Student: The target is an HTH marR-type domain-containing protein from Mycobacteriaceae: MTPSPDDFAGILRALQDLRIGFEIVTERVAKASRLNPRDLSVLDVLHAHGPATPTAIADKTGITPTTLAAILTRLERDGRVNRYRNPHDARSSLLAITEDTVRELTQLYDDLNNDLIRTFAALTAPERATITGFLHDLVTTIHRTPPSGPTPEDAAKQALPEEISGSAPISAEAVAGER

The starting nanobody, numbered sequentially along its chain, is: QVQLQESGGGLVQAGGSLRLSCAASERTDDIATMGWFRQGPGKEREFAAAIYWGNGITYYADSVKGRFTISRDNDKNTVYLQMNSLKPDDTAVYYCAAIEFAWYSPRNLGYLVDYWGQGTQVTVSS

Structure prediction before any mutation:
Amino acid sequence: MTPSPDDFAGILRALQDLRIGFEIVTERVAKASRLNPRDLSVLDVLHAHGPATPTAIADKTGITPTTLAAILTRLERDGRVNRYRNPHDARSSLLAITEDTVRELTQLYDDLNNDLIRTFAALTAPERATITGFLHDLVTTIHRTPPSGPTPEDAAKQALPEEISGSAPISAEAVAGER
Amino acid sequence: QVQLQESGGGLVQAGGSLRLSCAASERTDDIATMGWFRQGPGKEREFAAAIYWGNGITYYADSVKGRFTISRDNDKNTVYLQMNSLKPDDTAVYYCAAIEFAWYSPRNLGYLVDYWGQGTQVTVSS
Repeated sequence: MTPSPDDFAGILRALQDLRIGFEIVTERVAKASRLNPRDLSVLDVLHAHGPATPTAIADKTGITPTTLAAILTRLERDGRVNRYRNPHDARSSLLAITEDTVRELTQLYDDLNNDLIRTFAALTAPERATITGFLHDLVTTIHRTPPSGPTPEDAAKQALPEEISGSAPISAEAVAGER
Repeated sequence: QVQLQESGGGLVQAGGSLRLSCAASERTDDIATMGWFRQGPGKEREFAAAIYWGNGITYYADSVKGRFTISRDNDKNTVYLQMNSLKPDDTAVYYCAAIEFAWYSPRNLGYLVDYWGQGTQVTVSS
């Protein structure tokens, strides 16, 4: 049985709106903390996973090693991360988010996260379970599907001068359609 | 499945100190945060302190900041809560908590807790 097109349109529009909403929040937090969105991505990885090597950060963020090196240098200079010798491998270093940065980001996200929790609490337990399952399935689907646009690493490799006129990687358009 | 066991509660006079311990039966790579919540008589369970396991960054409720210190021992899979300058209002059942998700919101950590301990009673007499 084939569902009608209207059955999917609501979900697809909601996914697009959610992606745009996350972008707006990211831009707001970046401006308030004097960071850019990629800086926030690196810091989020270090907060979630603890101290990590540059290789691990690159793997989790999708940022190229060259771009990441510049980001880490800036973050270290600005007191956002500290660099330590890796106790398990003296030839590598570990990056860790600083306590002051965690406290600043916590303050910036706190009201939004509190409002999100209120939104979740307004649902029933079965409704939350259904949504969690759907989101899990969606993430699994995205992970099985190759990226539609160039990654930062792919863009660096492809160096196509005649195609640099504004065709940035647009993951949201590849997933949710028109913005 | 992580099981959490608290110890160190008891009766203490105001101004005194106690140290709570919480041992995890095993440490999984998924645990991002451990901490303590407390529930006083006739009150809702409230956040007291948490420590981010990876980098040791700590969070405290305003009501305990400066008096309580949370710490960890990775080798023993144990988190500690050093409670100094105790007040009668600190009387509560203290629950150890473990959270598989790192989140920028100490106020909402209770909604994120994946594993709770059984609780240990702390009583502060005047």

Tutor: All structures and effects on binding here are computed rather than measured.

Student: In the first trial, does the binder edit F101→L loosen its hold on the target?

Tutor: No, the predicted hold becomes firmer. Neither side chain at this CDR3 position touches the target steadily. Elsewhere, binder R107 gains contact with target N114, and binder Y104 loses a backbone hydrogen bond to target N113, leaving no clear explanation. This design becomes the parent, the best so far, on which edits build.

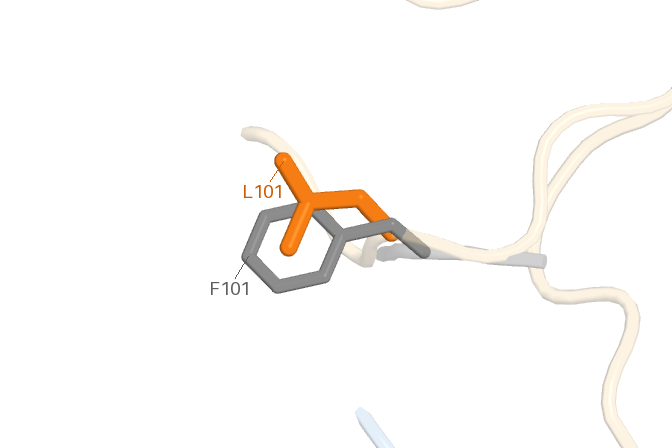
F101→L, with no target residue near enough to draw; close-ups show old side chains gray, new ones orange and target residues blue. Throughout, dashed lines are the polar contacts of just the one model drawn; a bond that most other predictions lack is treated as absent in the text.

Student: True or false: I57→L with T58→V would favor binding over the parent.

Tutor: False; they are predicted to disfavor it. In the parent's CDR2, I57 rests against target E99 and V102, and T58's backbone hydrogen-bonds to target R103. The variant cannot be placed reliably, so the cause is unclear. The parent stays.

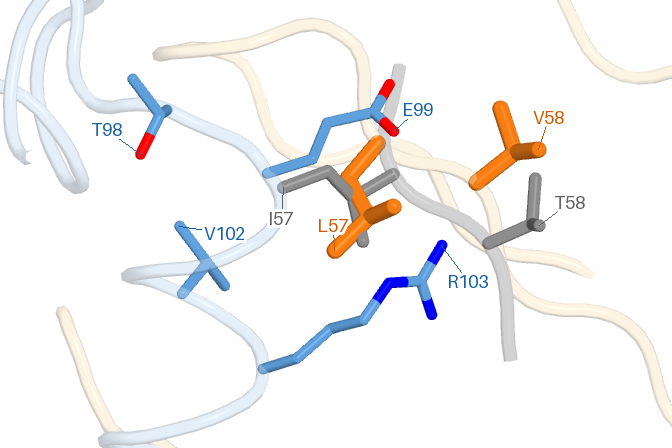
I57→L and T58→V, with target T98, E99, V102 and R103.

Student: Weaker or stronger: the binder with N55→H and Y59→F?

Tutor: Far stronger, as modelled. In CDR2, N55 only grazes the target, whereas H55 hydrogen-bonds to target H47 and packs against it, I97 and V102. Binder F59 trades tyrosine's hydrogen bond to target T106 for packing against V102, R103 and T106. Both rings plausibly suit this partly greasy surface, though their contributions cannot be separated. Both edits are kept.

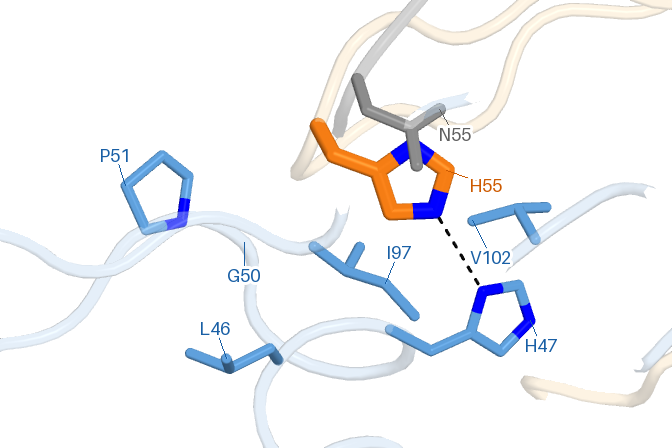
N55→H, with target H47, I97 and V102.

Student: If built, would the variant with I57→P and L101→S beat the parent at binding?

Tutor: Probably not; it is expected to fall far short. Binder P57 retains isoleucine's partners, and position 101 loses only a faint contact. But the binder shifts, bringing its W53 against the target while its H55 loses target H47 and I97. Proline's constrained backbone may distort CDR2. Neither edit is kept.

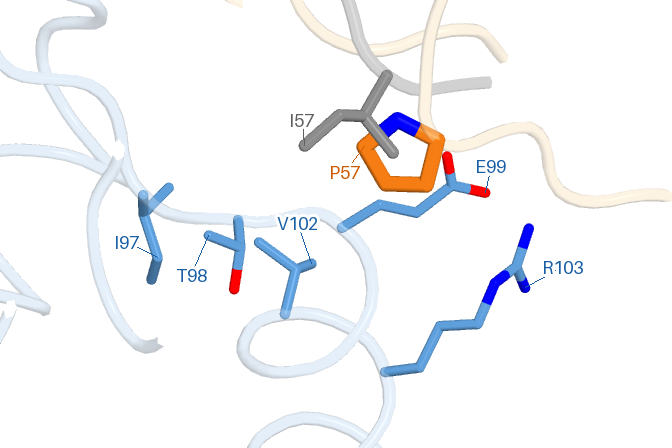
I57→P, with target I97, E99 and V102.

Student: Do D30→S and H55→N reduce the hold?

Tutor: Yes, the predicted hold is reduced. Binder D30, in CDR1, has only a marginal contact to lose. Binder N55 still hydrogen-bonds to target H47 but lacks the ring's packing against H47, I97 and V102, suggesting that the bond alone is not enough. The parent stands.

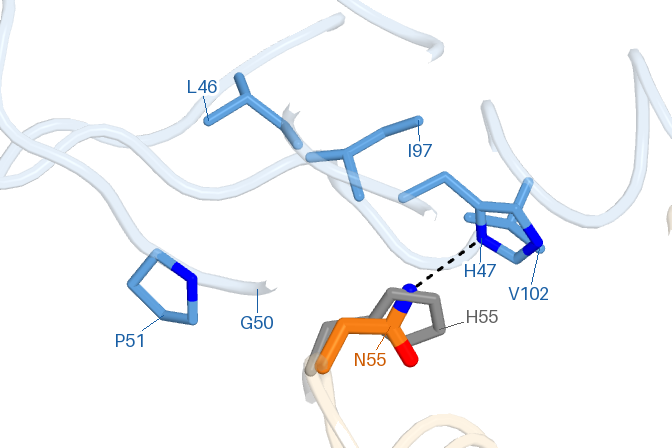
H55→N, with target H47, I97 and V102.

Student: True or false: A32→K with S105→L would favor binding.

Tutor: True, by prediction. K32 in CDR1 newly brushes target A48, while L105 in CDR3 swaps serine's contact with target N113 for a light touch on T106. The benefit may be indirect: despite some losses elsewhere, binder W103 gains a backbone hydrogen bond to target H47 and packing against Y109, and binder Y104 reaches target V102. Both edits join the parent.

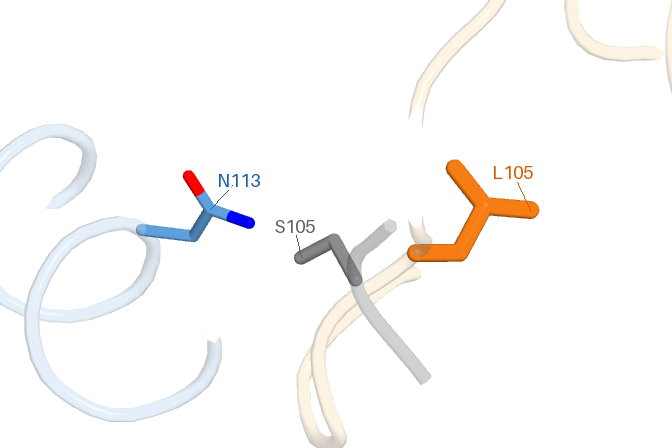
S105→L, with target N113.

Student: Weaker or stronger with I57→V and L112→I?

Tutor: Neither; predicted binding is about the same. Binder V57 keeps target E99 and V102 and adds R103, while I112 in CDR3 meets target I117 as leucine does. Similar hydrophobic side chains seem to do similar work. The parent is unchanged.

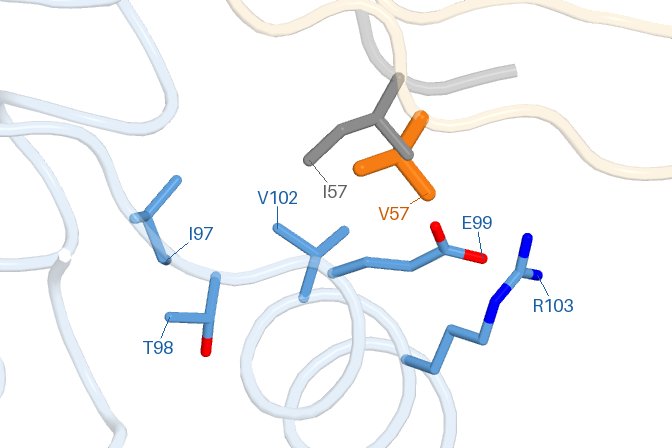
I57→V, with target E99, V102 and R103.

Student: Would a variant pairing I57→V with V113→A beat the parent?

Tutor: Probably not; they are expected to be even. Binder V57 again covers target E99 and V102, and binder position 113 has no steady contact either way. Neither edit carries forward.

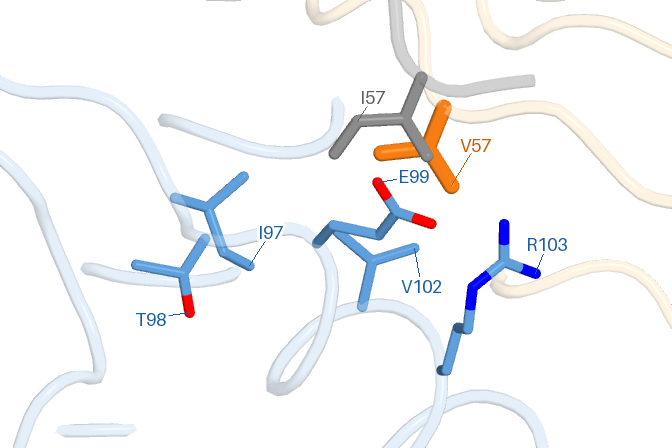
I57→V, with target I97, E99 and V102.

Student: Do Y104→S and P106→R weaken the hold?

Tutor: Yes, the computed hold is greatly reduced. Y104 in CDR3 lies against target H47, V102, L105, T106 and Y109, and hydrogen-bonds to D44 and, through its backbone, N113. Serine keeps none of this. Binder R106 loses proline's contact with target N113, and the binder shifts. Removing the ring plausibly empties a pocket, though arginine may also hurt. Both are dropped.

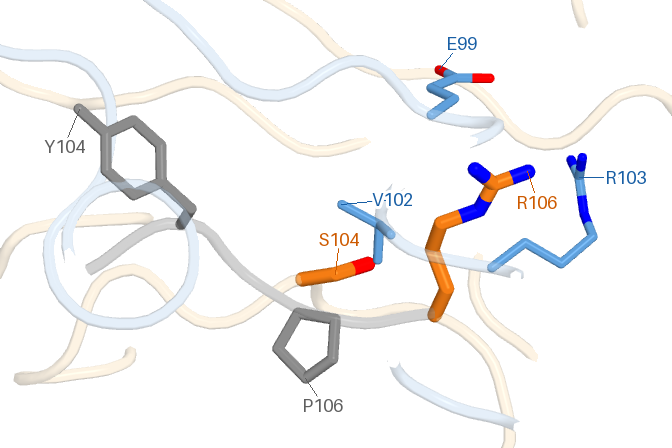
Y104→S and P106→R, the old binder laid onto the new pose, with target E99, V102 and R103.

Student: True or false: G54→M with R107→N would favor binding.

Tutor: False; modelled binding is essentially unaffected. M54 in CDR2 adds packing against target A48 and H49. N107 in CDR3 gives up arginine's salt bridges to target D110 and D111 but hydrogen-bonds to D110. The changes may cancel, or each may matter little. The parent stays.

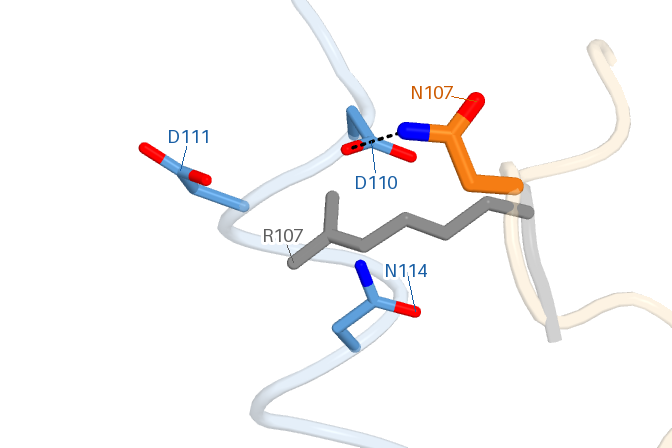
R107→N, with target D110, D111 and N114.

Student: Weaker or stronger with Y104→W and N108→D?

Tutor: Weaker, by prediction. Binder W104 keeps tyrosine's packing partners but loses the hydrogen bond to target D44. Binder D108, like asparagine, only skims target N114 and I117. The missing hydroxyl may be responsible, or the added negative charge near an acidic helix. Neither edit is retained.

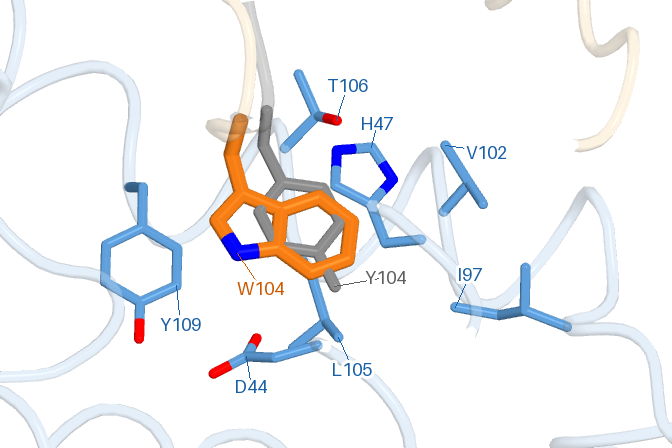
Y104→W, with target D44, H47, L105 and Y109.

Student: If built, would the variant with G54→R and Y104→Q outbind the parent?

Tutor: Probably not; it is predicted to fall short. Binder R54 gains contact with target A48 and H49, but binder Q104 makes only a hydrogen bond to target N113, and the pose moves. A flexible amide seems a poor substitute for a broad aromatic ring. The parent stands.

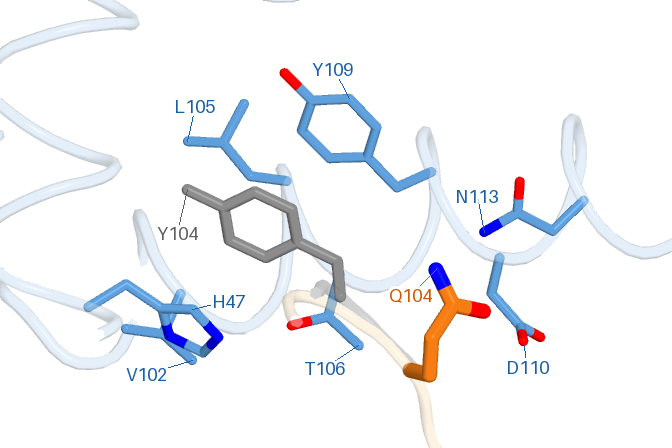
Y104→Q, with target H47, Y109 and N113.

Student: Do H55→S and N108→L reduce the hold?

Tutor: Yes, the modelled hold weakens. Binder S55 only grazes the site where histidine bonds to target H47 and leans on I97, and binder L108 has no steady contact. The binder also shifts. Serine may be too small to fill histidine's place. Both edits are dropped.

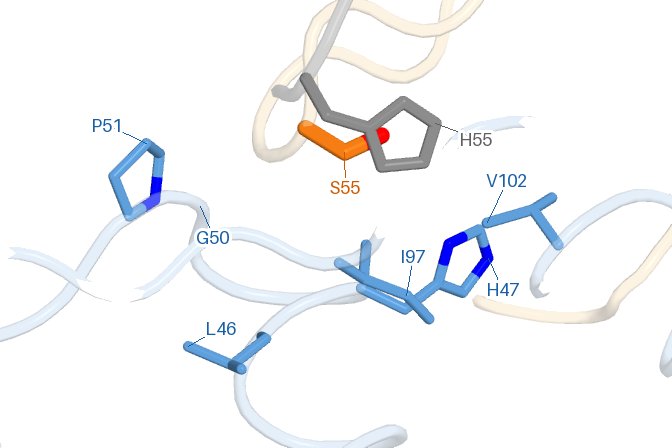
H55→S, with target L46, H47, G50 and I97.

Student: True or false: T58→Y would favor binding.

Tutor: False; predicted binding hardly changes. This binder position hydrogen-bonds to target R103 through its backbone, which tyrosine supplies too, probably explaining the tolerance. The parent keeps T58.

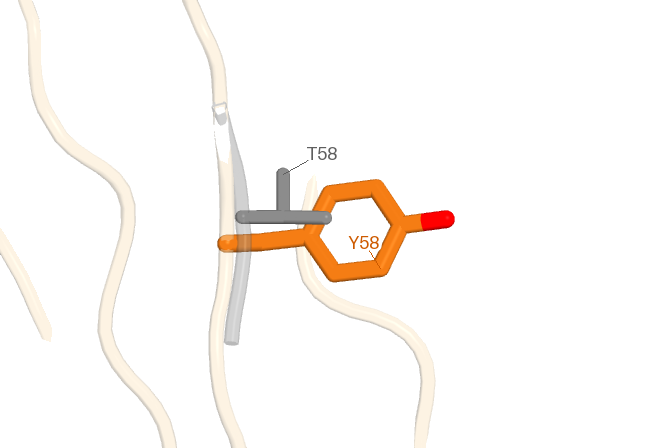
T58→Y, with no target residue near enough to draw.

Student: Weaker or stronger with K32→L and A102→P?

Tutor: Weaker, as computed. Binder position 32 brushes target A48 either way, but P102 loses alanine's packing against that residue, and binder Y104 loses target V102. Proline may bend CDR3 unfavorably, though losing the lysine could also contribute. The parent stays.

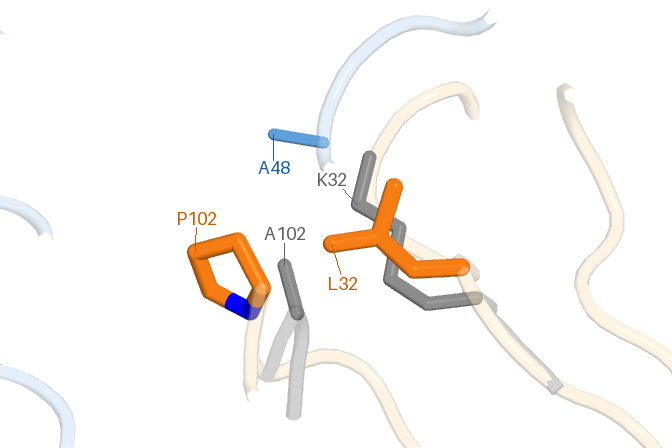
A102→P and K32→L, with target A48.

Student: Would a variant with only D30→S beat the parent?

Tutor: Probably not; they are expected to be even. Neither side chain has a steady target contact. This suggests that H55→N causes the loss when the two are paired, although that trial has a different parent. Binder D30 stays.

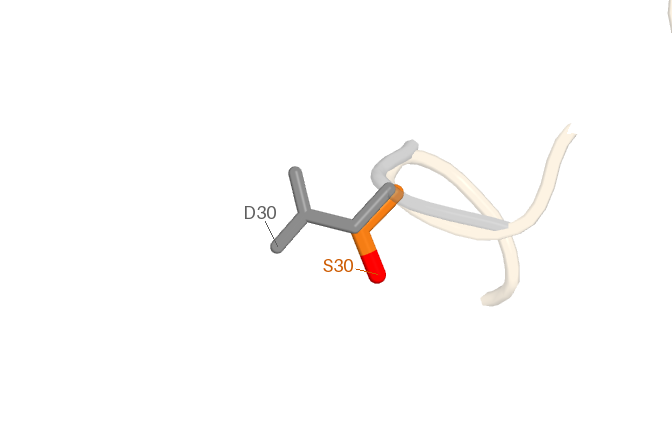
D30→S, with no target residue near enough to draw.

Student: Does Y52→N reduce the hold?

Tutor: No, the predicted hold is about the same. In CDR2, tyrosine's packing against target H47 fades to a light touch, while target V102 gains binder H55 and loses binder Y104. The ring at 52 appears dispensable, but the edit is not kept.

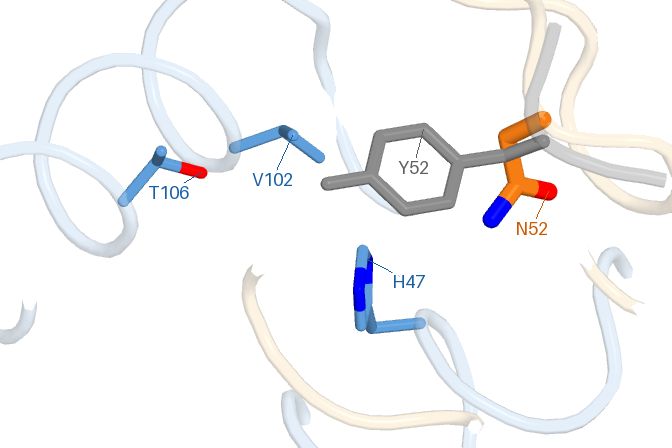
Y52→N, with target H47, V102 and T106.

Student: True or false: R107→D would favor binding.

Tutor: False; computed binding is roughly unaffected. Binder D107 loses all of arginine's steady contacts, including the salt bridges to target D110 and D111. The contacts don't explain this tolerance, though salt bridges exposed to water often contribute little. The parent stands.

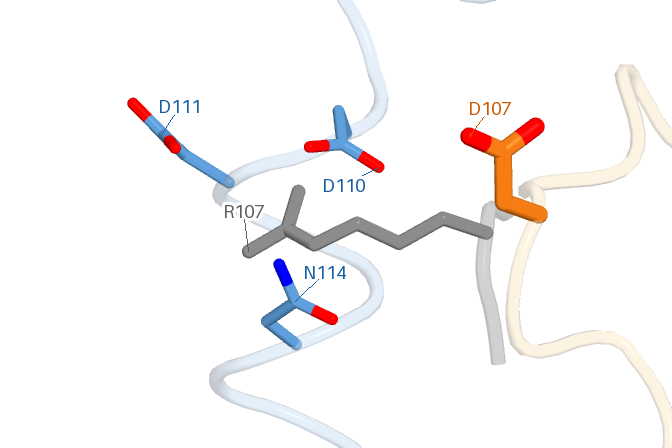
R107→D, with target D110, D111 and N114.

Student: Which design is best overall?

Tutor: The one carrying A32→K, N55→H, Y59→F, F101→L and S105→L. It has a confidently modelled interface and is predicted to bind far better than the start: QVQLQESGGGLVQAGGSLRLSCAASERTDDIKTMGWFRQGPGKEREFAAAIYWGHGITFYADSVKGRFTISRDNDKNTVYLQMNSLKPDDTAVYYCAAIELAWYLPRNLGYLVDYWGQGTQVTVSS

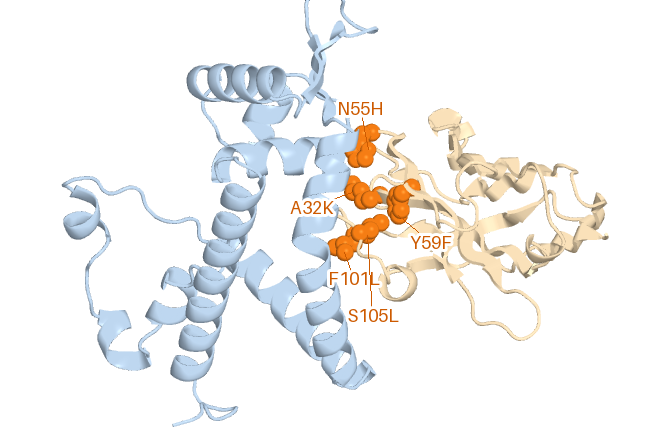
The final complex, target pale blue and binder pale orange, with side chains that differ from the start as orange spheres.

Student: What does this target want from a binder?

Tutor: The predictions favor rings that both pack and hydrogen-bond around target H47. In CDR3, that means tyrosine at 104, nestled against target V102, L105, T106 and Y109 while bonding to D44. In CDR2, it means histidine at 55, against target H47 and I97. Both preferences are inferred from paired edits.

Around them, binder W103 meets target D44, Y109 and N113, small binder A102 fits against target A48, and binder Y111 and L112 cover target I117. Isoleucine or valine suits binder position 57. Binder K32, F59, L101 and L105 accompany predicted gains, though none has a firm contact in the final model.

Binder positions 30, 52, 58 and 107 tolerate the substitutions tried, even when salt bridges are lost. The predictions favor keeping H55 and Y104, and avoiding proline at 57 or 102 and the pairing of L57 with V58.